# Substitutions in a nanobody directed at a DUF493 protein

The target was a DUF493 domain-containing protein from Bacteroidota: MKDVFEGLKEKLQDQEWPAVYFFKFVCPNDNETVAKVVAHFNEESEIEYHNSRTGKYVSVSVKELMLDVDSIIDIYQKVATIKGVIAL

The starting binder was a nanobody (VHH): QLQLVESGGGLVQAGGSMRLSCAASGFTLKDYVGWHRQAPGKQRELVAKIELDGTFYDDSVKGRFTISRDNTKNTVYLQMNSLKVEDTAVYYCAALDITFDDFDIYWGQGTQVTVSS

Structure prediction before any mutation:
Amino acid sequence: MKDVFEGLKEKLQDQEWPAVYFFKFVCPNDNETVAKVVAHFNEESEIEYHNSRTGKYVSVSVKELMLDVDSIIDIYQKVATIKGVIAL
Amino acid sequence: QLQLVESGGGLVQAGGSMRLSCAASGFTLKDYVGWHRQAPGKQRELVAKIELDGTFYDDSVKGRFTISRDNTKNTVYLQMNSLKVEDTAVYYCAALDITFDDFDIYWGQGTQVTVSS
């Protein structure tokens, strides 16, 4: 799991942290899957939801202040265990 | 018309190699692309994907399969080496379409891969 994100980690280390980071995920449109994704973020985080045209999927967009690259990668690693979720 | 078309499947002996192709038309492959497979009587499972500009492989194919993308041809490939009988399945490509503020996942029709002992 860590090896999958090494390229992203290198890219993100080129900018200054802390900073607001934009996460975006595409999920199957079911409440349990969406809840698993959002559980990794602060309750006060700004979250936007949009249904796909067919309604089969929902995008979850999260703005959250991230202290460092490792915390971003940790979230991606945890979300990667959720079946059917695509990180953008 | 949005389409994904797989090709390159067929019969191959165990230990052999095969390359699958998936060409997209009507939208551009750029964010998520993936290969899945479904063996008879089993659920469709992820084999390999490109996500966040990185690659992911199922443990059963790691080191043997390579996913790649050619943006000039709007095509994703799956190079399969050291093929085993258990790799026998229908292989499907999937891509995320974000054209026109849409993000539905599109699937190809599938290509059969049969590995004989």

The site on the target comprised helix residues V4, F5, L8 and Y76, the C-terminal stretch ending in I86, A87 and L88, a strand surface around V26 and Y57, and the polar S52–T54 loop. Binder CDR2 faced the helices and C-terminus, while CDR3 reached across the strands to the loop.

All structures and binding outcomes here were computed, and none came from an assay. Numbering is sequential along each chain rather than by an antibody scheme, and residues belong to the binder unless assigned to the target. Each mutant was built from and compared with the current lead, initially the starting nanobody.

## 1. F103V

F103 in CDR3 lay against target V26, H50–S52 and Y57–S59. The F103V mutant was predicted to keep about the same affinity and was not carried forward. Valine reached only target V26, S52 and S59, suggesting that the ring's wider coverage was dispensable in this background.

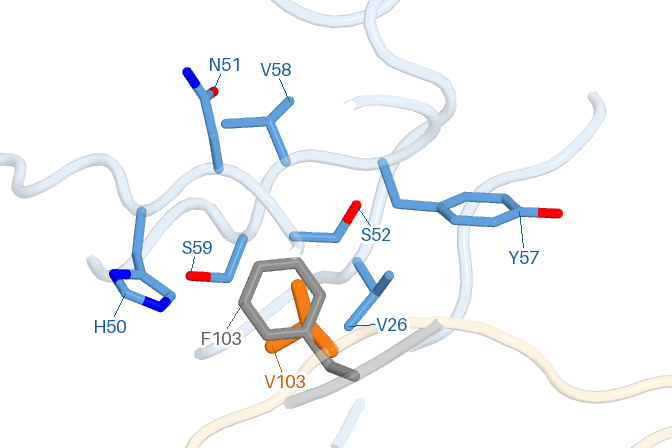
F103V near target V26, S52 and S59, with the old side chain gray, the new one orange and target residues blue. These views use one predicted model apiece and draw its polar contacts as dashes; a bond that most other predictions lack is treated as absent in the text.

## 2. F103S+D104E+I105L

F103 covered the strand surface, D104 hydrogen-bonded to target S52 and T54, and I105 touched target Y57 and I86. The mutant performed better in the predictions and became the current lead.

S103 made only light contact, and L105 kept the same partners. E104 retained the hydrogen bonds, added one to the target R53 backbone and rested against target Y57. Glutamate's longer reach may suit this loop, although its contribution was not isolated.

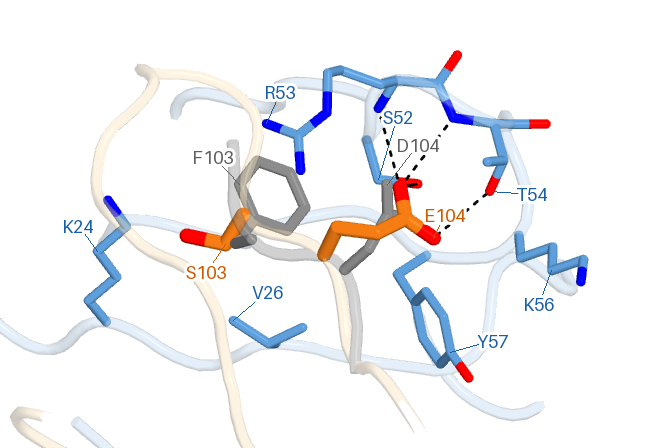
D104E and F103S near target S52, R53, T54 and Y57.

## 3. E51V+T55I+D102Y

E51 hydrogen-bonded to the target A87 backbone, T55 grazed target V4, and D102 formed a salt bridge and a backbone hydrogen bond with target R53. Scoring suggested far poorer binding. No reliable complex emerged, possibly because two interacting carboxylates were removed together.

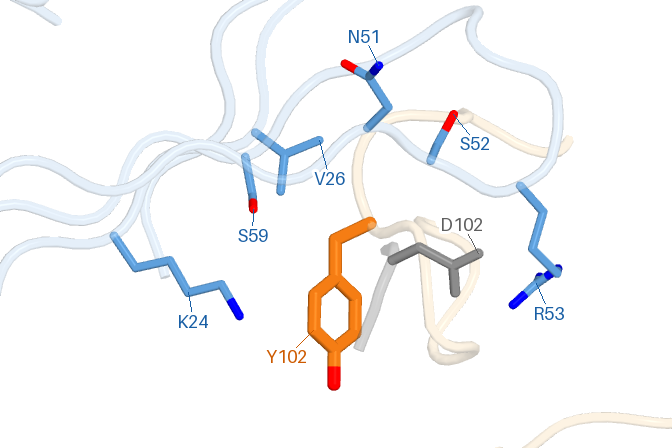
D102Y overlaid on the earlier pose, near target N51, S52 and R53.

## 4. D53W+D102T

D53 and D102 formed salt bridges with target K11 and R53, respectively. The mutant lost predicted affinity. W53 met target F5, Y76, A80 and A87, but both bridges disappeared, as did E51's hold on target A87 and F56's contact with target V4. The added hydrophobic contact apparently did not compensate.

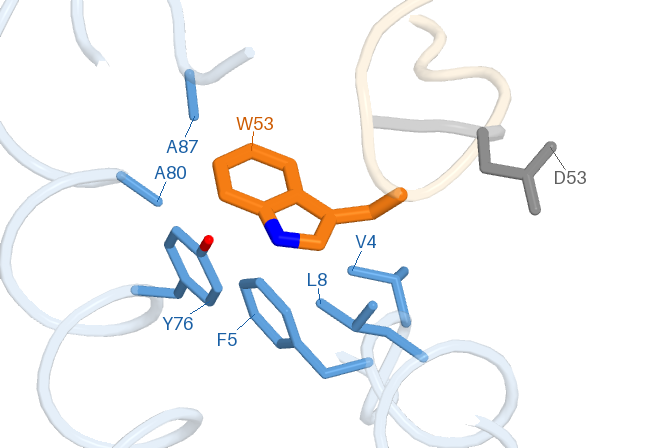
D53W near target F5, Y76 and A87, with the old binder overlaid on the new pose.

## 5. E51Y+L96Y+S103K

E51 engaged target A87, L96 sat against target V26, I86 and L88, and S103 skimmed the strands. The mutant was predicted to perform worse than the current lead.

The binder shifted, with Y51 meeting target L88, Y96 lacking the target I86 contact, and L52 leaving target Y76 and A87. These losses probably outweighed new hydrogen bonds to the target backbone from K49 and K103.

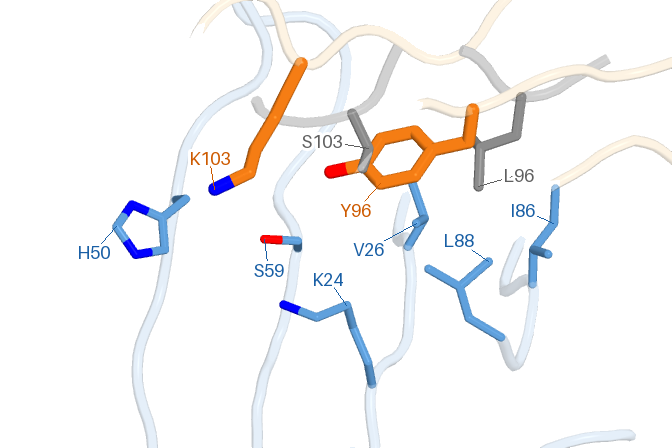
L96Y and S103K near target V26, I86 and L88.

## 6. D102T+L105F

D102 paired with target R53, and L105 lay against target Y57 and I86. The calculations pointed to much weaker binding. They gave no dependable geometry, so loss of the charge pair and crowding by phenylalanine remained only possible causes.

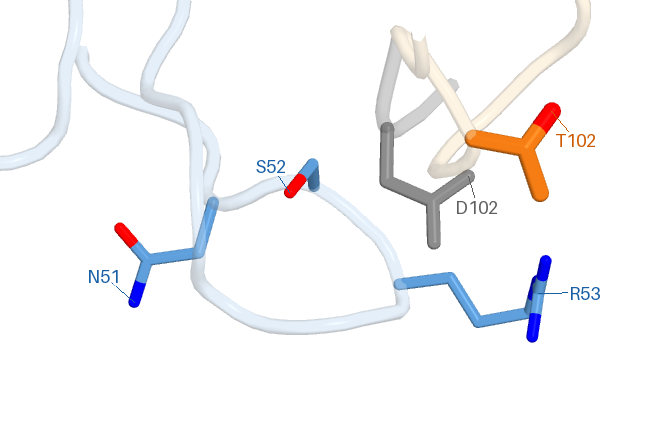
D102T near target N51, S52 and R53.

## 7. L52G+Y106L

L52 nestled among target F5, Y76, A87 and L88, while Y106 hydrogen-bonded to target R53. Predicted affinity fell sharply, and the mutant could not be placed reliably. Glycine would leave a hydrophobic gap and leucine cannot form the side-chain hydrogen bond, so either could have contributed.

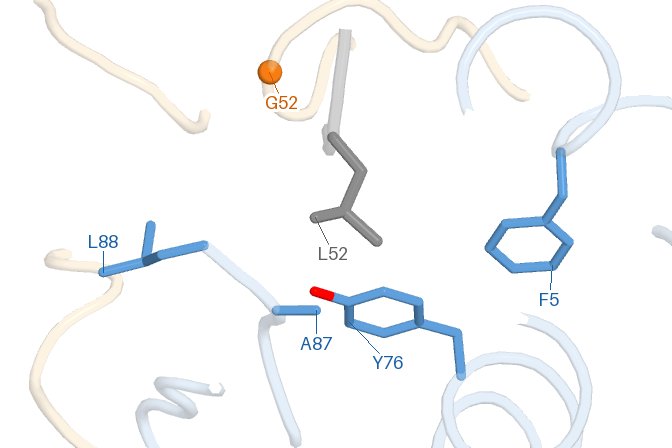
L52G overlaid on the earlier pose, among target F5, Y76, A87 and L88.

## 8. G54L

G54 in CDR2 had no persistent contact with the target. In the predictions, G54L outperformed the current lead and replaced it. Leucine reached target V4, F5 and L8, probably burying a hydrophobic helix face that glycine had left exposed.

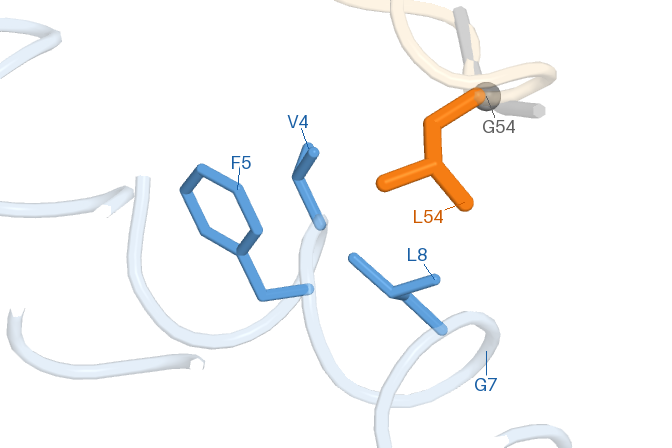
G54L near target V4, F5 and L8.

## 9. D53L+L54F+D102E

D53 paired with target K11, L54 covered the N-terminal helix, and D102 hydrogen-bonded to the target R53 backbone. Scoring indicated far poorer binding, with no trustworthy arrangement of the complex. The lost charge at 53, the bulkier ring at 54 or the longer acid at 102 could each have interfered.

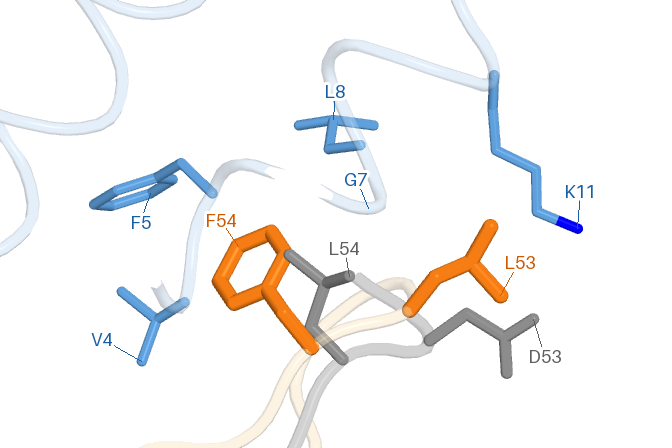
L54F and D53L near target F5, L8 and K11.

## 10. T55L+F56L+L105Y

T55 brushed target V4, F56 contacted target V4 and F5, and L105 touched target Y57 and I86. The mutant showed a large loss of predicted affinity. L56 exchanged target F5 for M1, while L55 and Y105 kept the same partners. These modest changes did not explain the size of the loss.

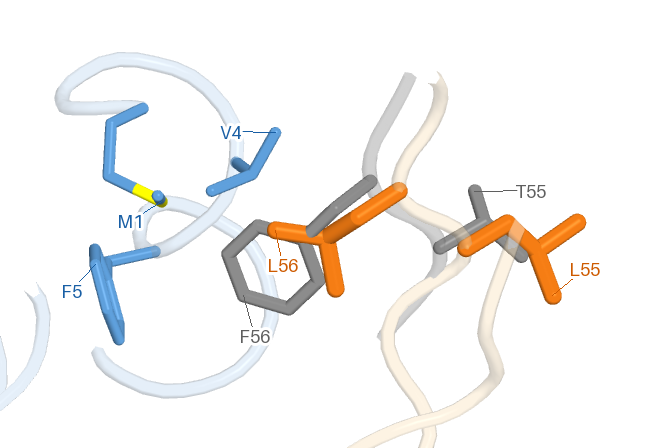
F56L and T55L near target M1, V4 and F5.

## 11. Y32F+D101G+S103T

Y32 in CDR1 touched target I86, while D101 and S103 touched target H50 and V26, respectively. The mutant was computed to perform on par with the current lead, which was retained. F32 and T103 preserved their contacts, G101 lost target H50, and D97 gained a salt bridge to target R53. The changes may have been minor or mutually offsetting.

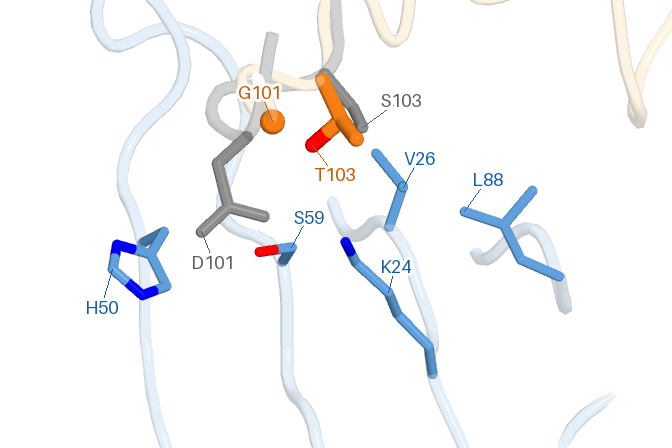
S103T and D101G near target K24, V26 and H50.

## 12. D102L+L105I+Y106R

D102 and Y106 both hydrogen-bonded to target R53, and L105 contacted target Y57 and I86. Modelling suggested poorer binding. I105 kept those partners, but both hydrogen bonds vanished and L96 lost target I86. R106 also placed a positive charge beside target R53, where repulsion was likely.

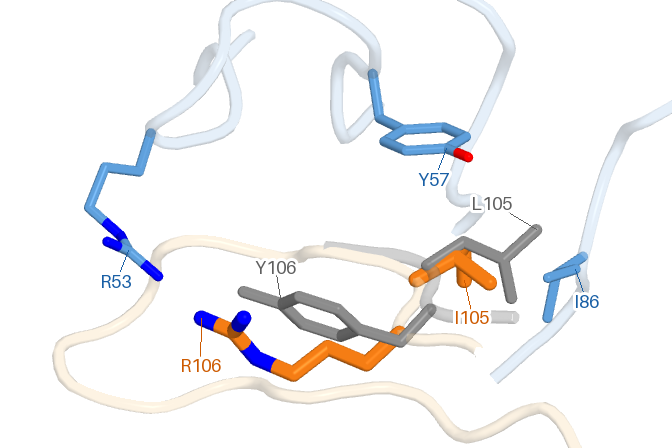
L105I and Y106R near target R53, Y57 and I86.

## 13. T55I+F56Y+L105I

T55 grazed target V4, F56 rested on target V4 and F5, and L105 met target Y57 and I86. The mutant was predicted to lose affinity. I105 added target V26, but Y56 made no lasting contact, L54 lost target V4 and L96 lost target I86. Looser hydrophobic packing was a plausible cause.

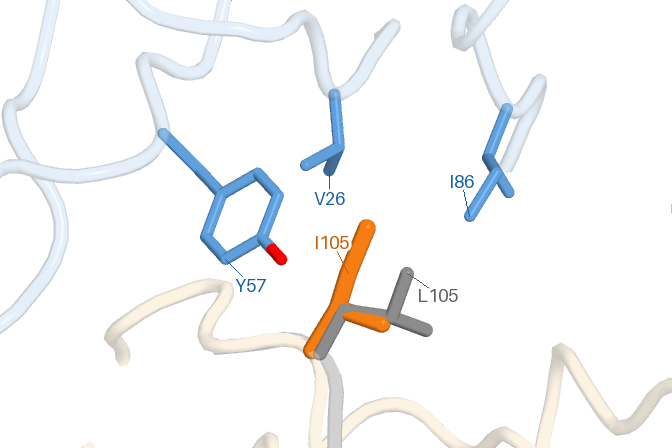
L105I near target V26, Y57 and I86.

## 14. E51L+L54M+E104N

E51 bonded to the target A87 backbone, L54 covered the N-terminal helix, and E104 hydrogen-bonded along target S52–T54. Predicted performance was far below that of the current lead. No binding mode was established, though removing carboxylates from separate parts of the interface may have weakened both attachments.

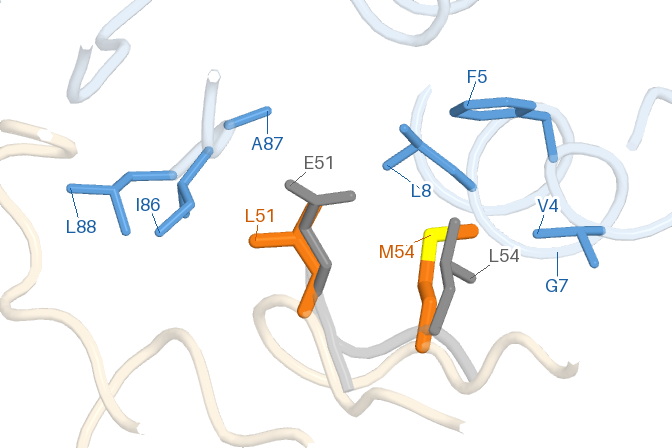
L54M and E51L overlaid on the earlier pose, near target F5, L8 and A87.

## 15. E51Y

E51 lay against target A87 and hydrogen-bonded to its backbone. Scoring E51Y alone suggested far poorer binding. As in mutant 5, the binder shifted, Y51 met target L88, and K49 took over the backbone bond. L52 lost target Y76, A87 and L88, implying that E51 helped hold its hydrophobic neighbour in place.

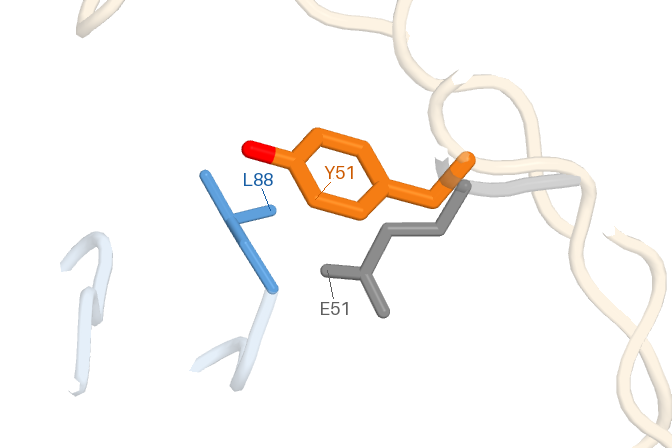
E51Y near target L88, with the old binder overlaid on the new pose.

## 16. F100P+S103F

F100 had no persistent target contact, and S103 touched target V26. The mutant gained predicted affinity and became the current lead.

F103 spread over target V26, N51, S52 and Y57–S59 and formed a backbone-to-backbone hydrogen bond with target R53. D97 gained a salt bridge to target R53 and framework W107 a hydrogen bond to target Y57, while L54 lost target L8. P100 stayed off the target but may have stiffened CDR3. Because valine had matched phenylalanine in mutant 1, the ring alone could not be credited.

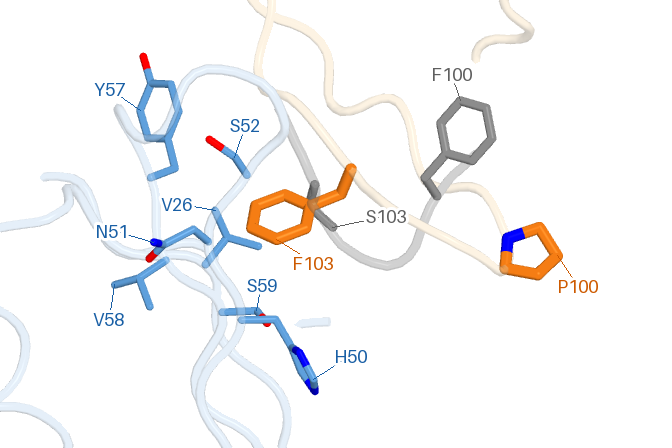
S103F and F100P near target V26, S52, Y57 and S59.

## 17. E51R

E51 now touched target I86 as well as bonding to target A87. E51R was predicted to perform worse than the current lead. R51 moved to target L88, and the shifted binder lost the same L52 contacts as with E51Y. Like tyrosine, the long, positively charged arginine apparently could not reproduce glutamate's fit.

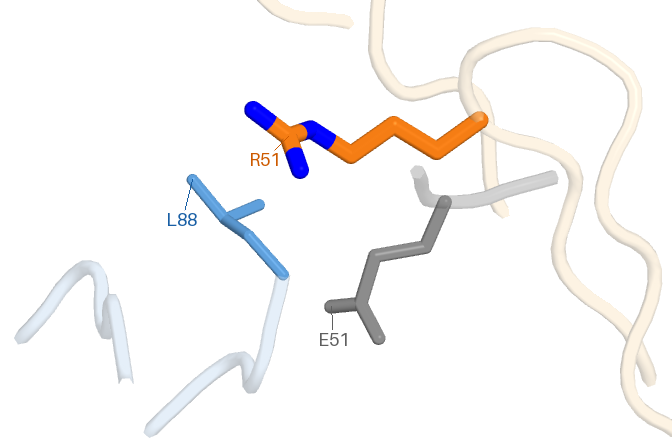
E51R near target L88, with the old binder overlaid on the new pose.

## 18. E51V+L96W+F103R

E51 held target A87, L96 contacted target V26, I86 and L88, and F103 covered the strand surface. The calculations suggested much weaker binding and left the geometry unresolved. A lost hydrogen bond, crowding by tryptophan and a positive charge near target R53 were all possible contributors.

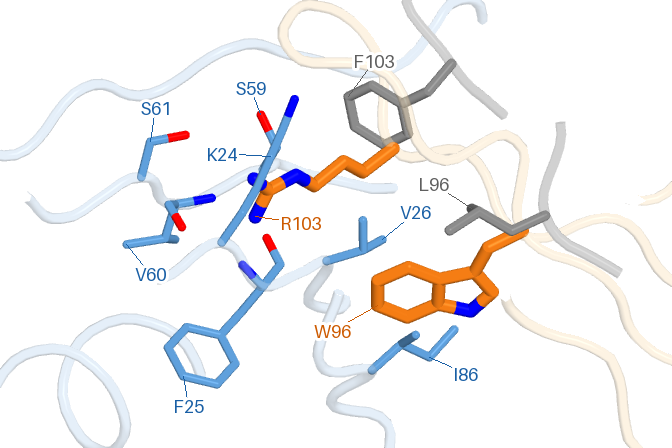
F103R and L96W overlaid on the earlier pose, near target K24, V26 and I86.

## Final design and target preferences

Mutant 16 was the best overall, with predicted binding far better than that of the start. It carried G54L+F100P+D104E+I105L, position 103 having returned to phenylalanine.

Its sequence was: QLQLVESGGGLVQAGGSMRLSCAASGFTLKDYVGWHRQAPGKQRELVAKIELDLTFYDDSVKGRFTISRDNTKNTVYLQMNSLKVEDTAVYYCAALDITPDDFELYWGQGTQVTVSS

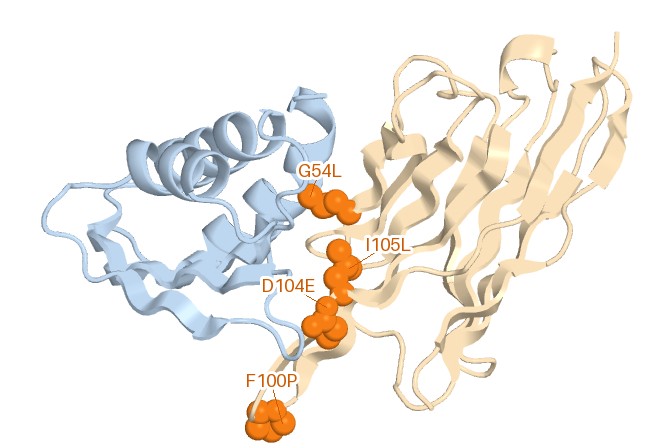
The final complex, with the target pale blue, the binder pale orange and side chains differing from the start as orange spheres.

In CDR2, the predictions favored glutamate at 51, bonded to the target A87 backbone, beside a hydrophobic group of L52, L54 and F56 covering the target helices. Single substitutions supported E51 and L54 directly, whereas most other preferences were inferred from combined changes.

In CDR3, they favored leucines at 96 and 105 around target I86, and acidic or hydrogen-bonding side chains (D97, D102, E104 and Y106) around the target R53 loop. Position 103 tolerated small neutral residues, although the best design paired F103 with P100.

The clearest change to avoid was replacing E51. Predicted binding also fell in combinations that removed the acid at 53, altered D102, placed aromatic rings at 96 or 105, reduced hydrophobic coverage of the target helices, or brought positive charge near target R53.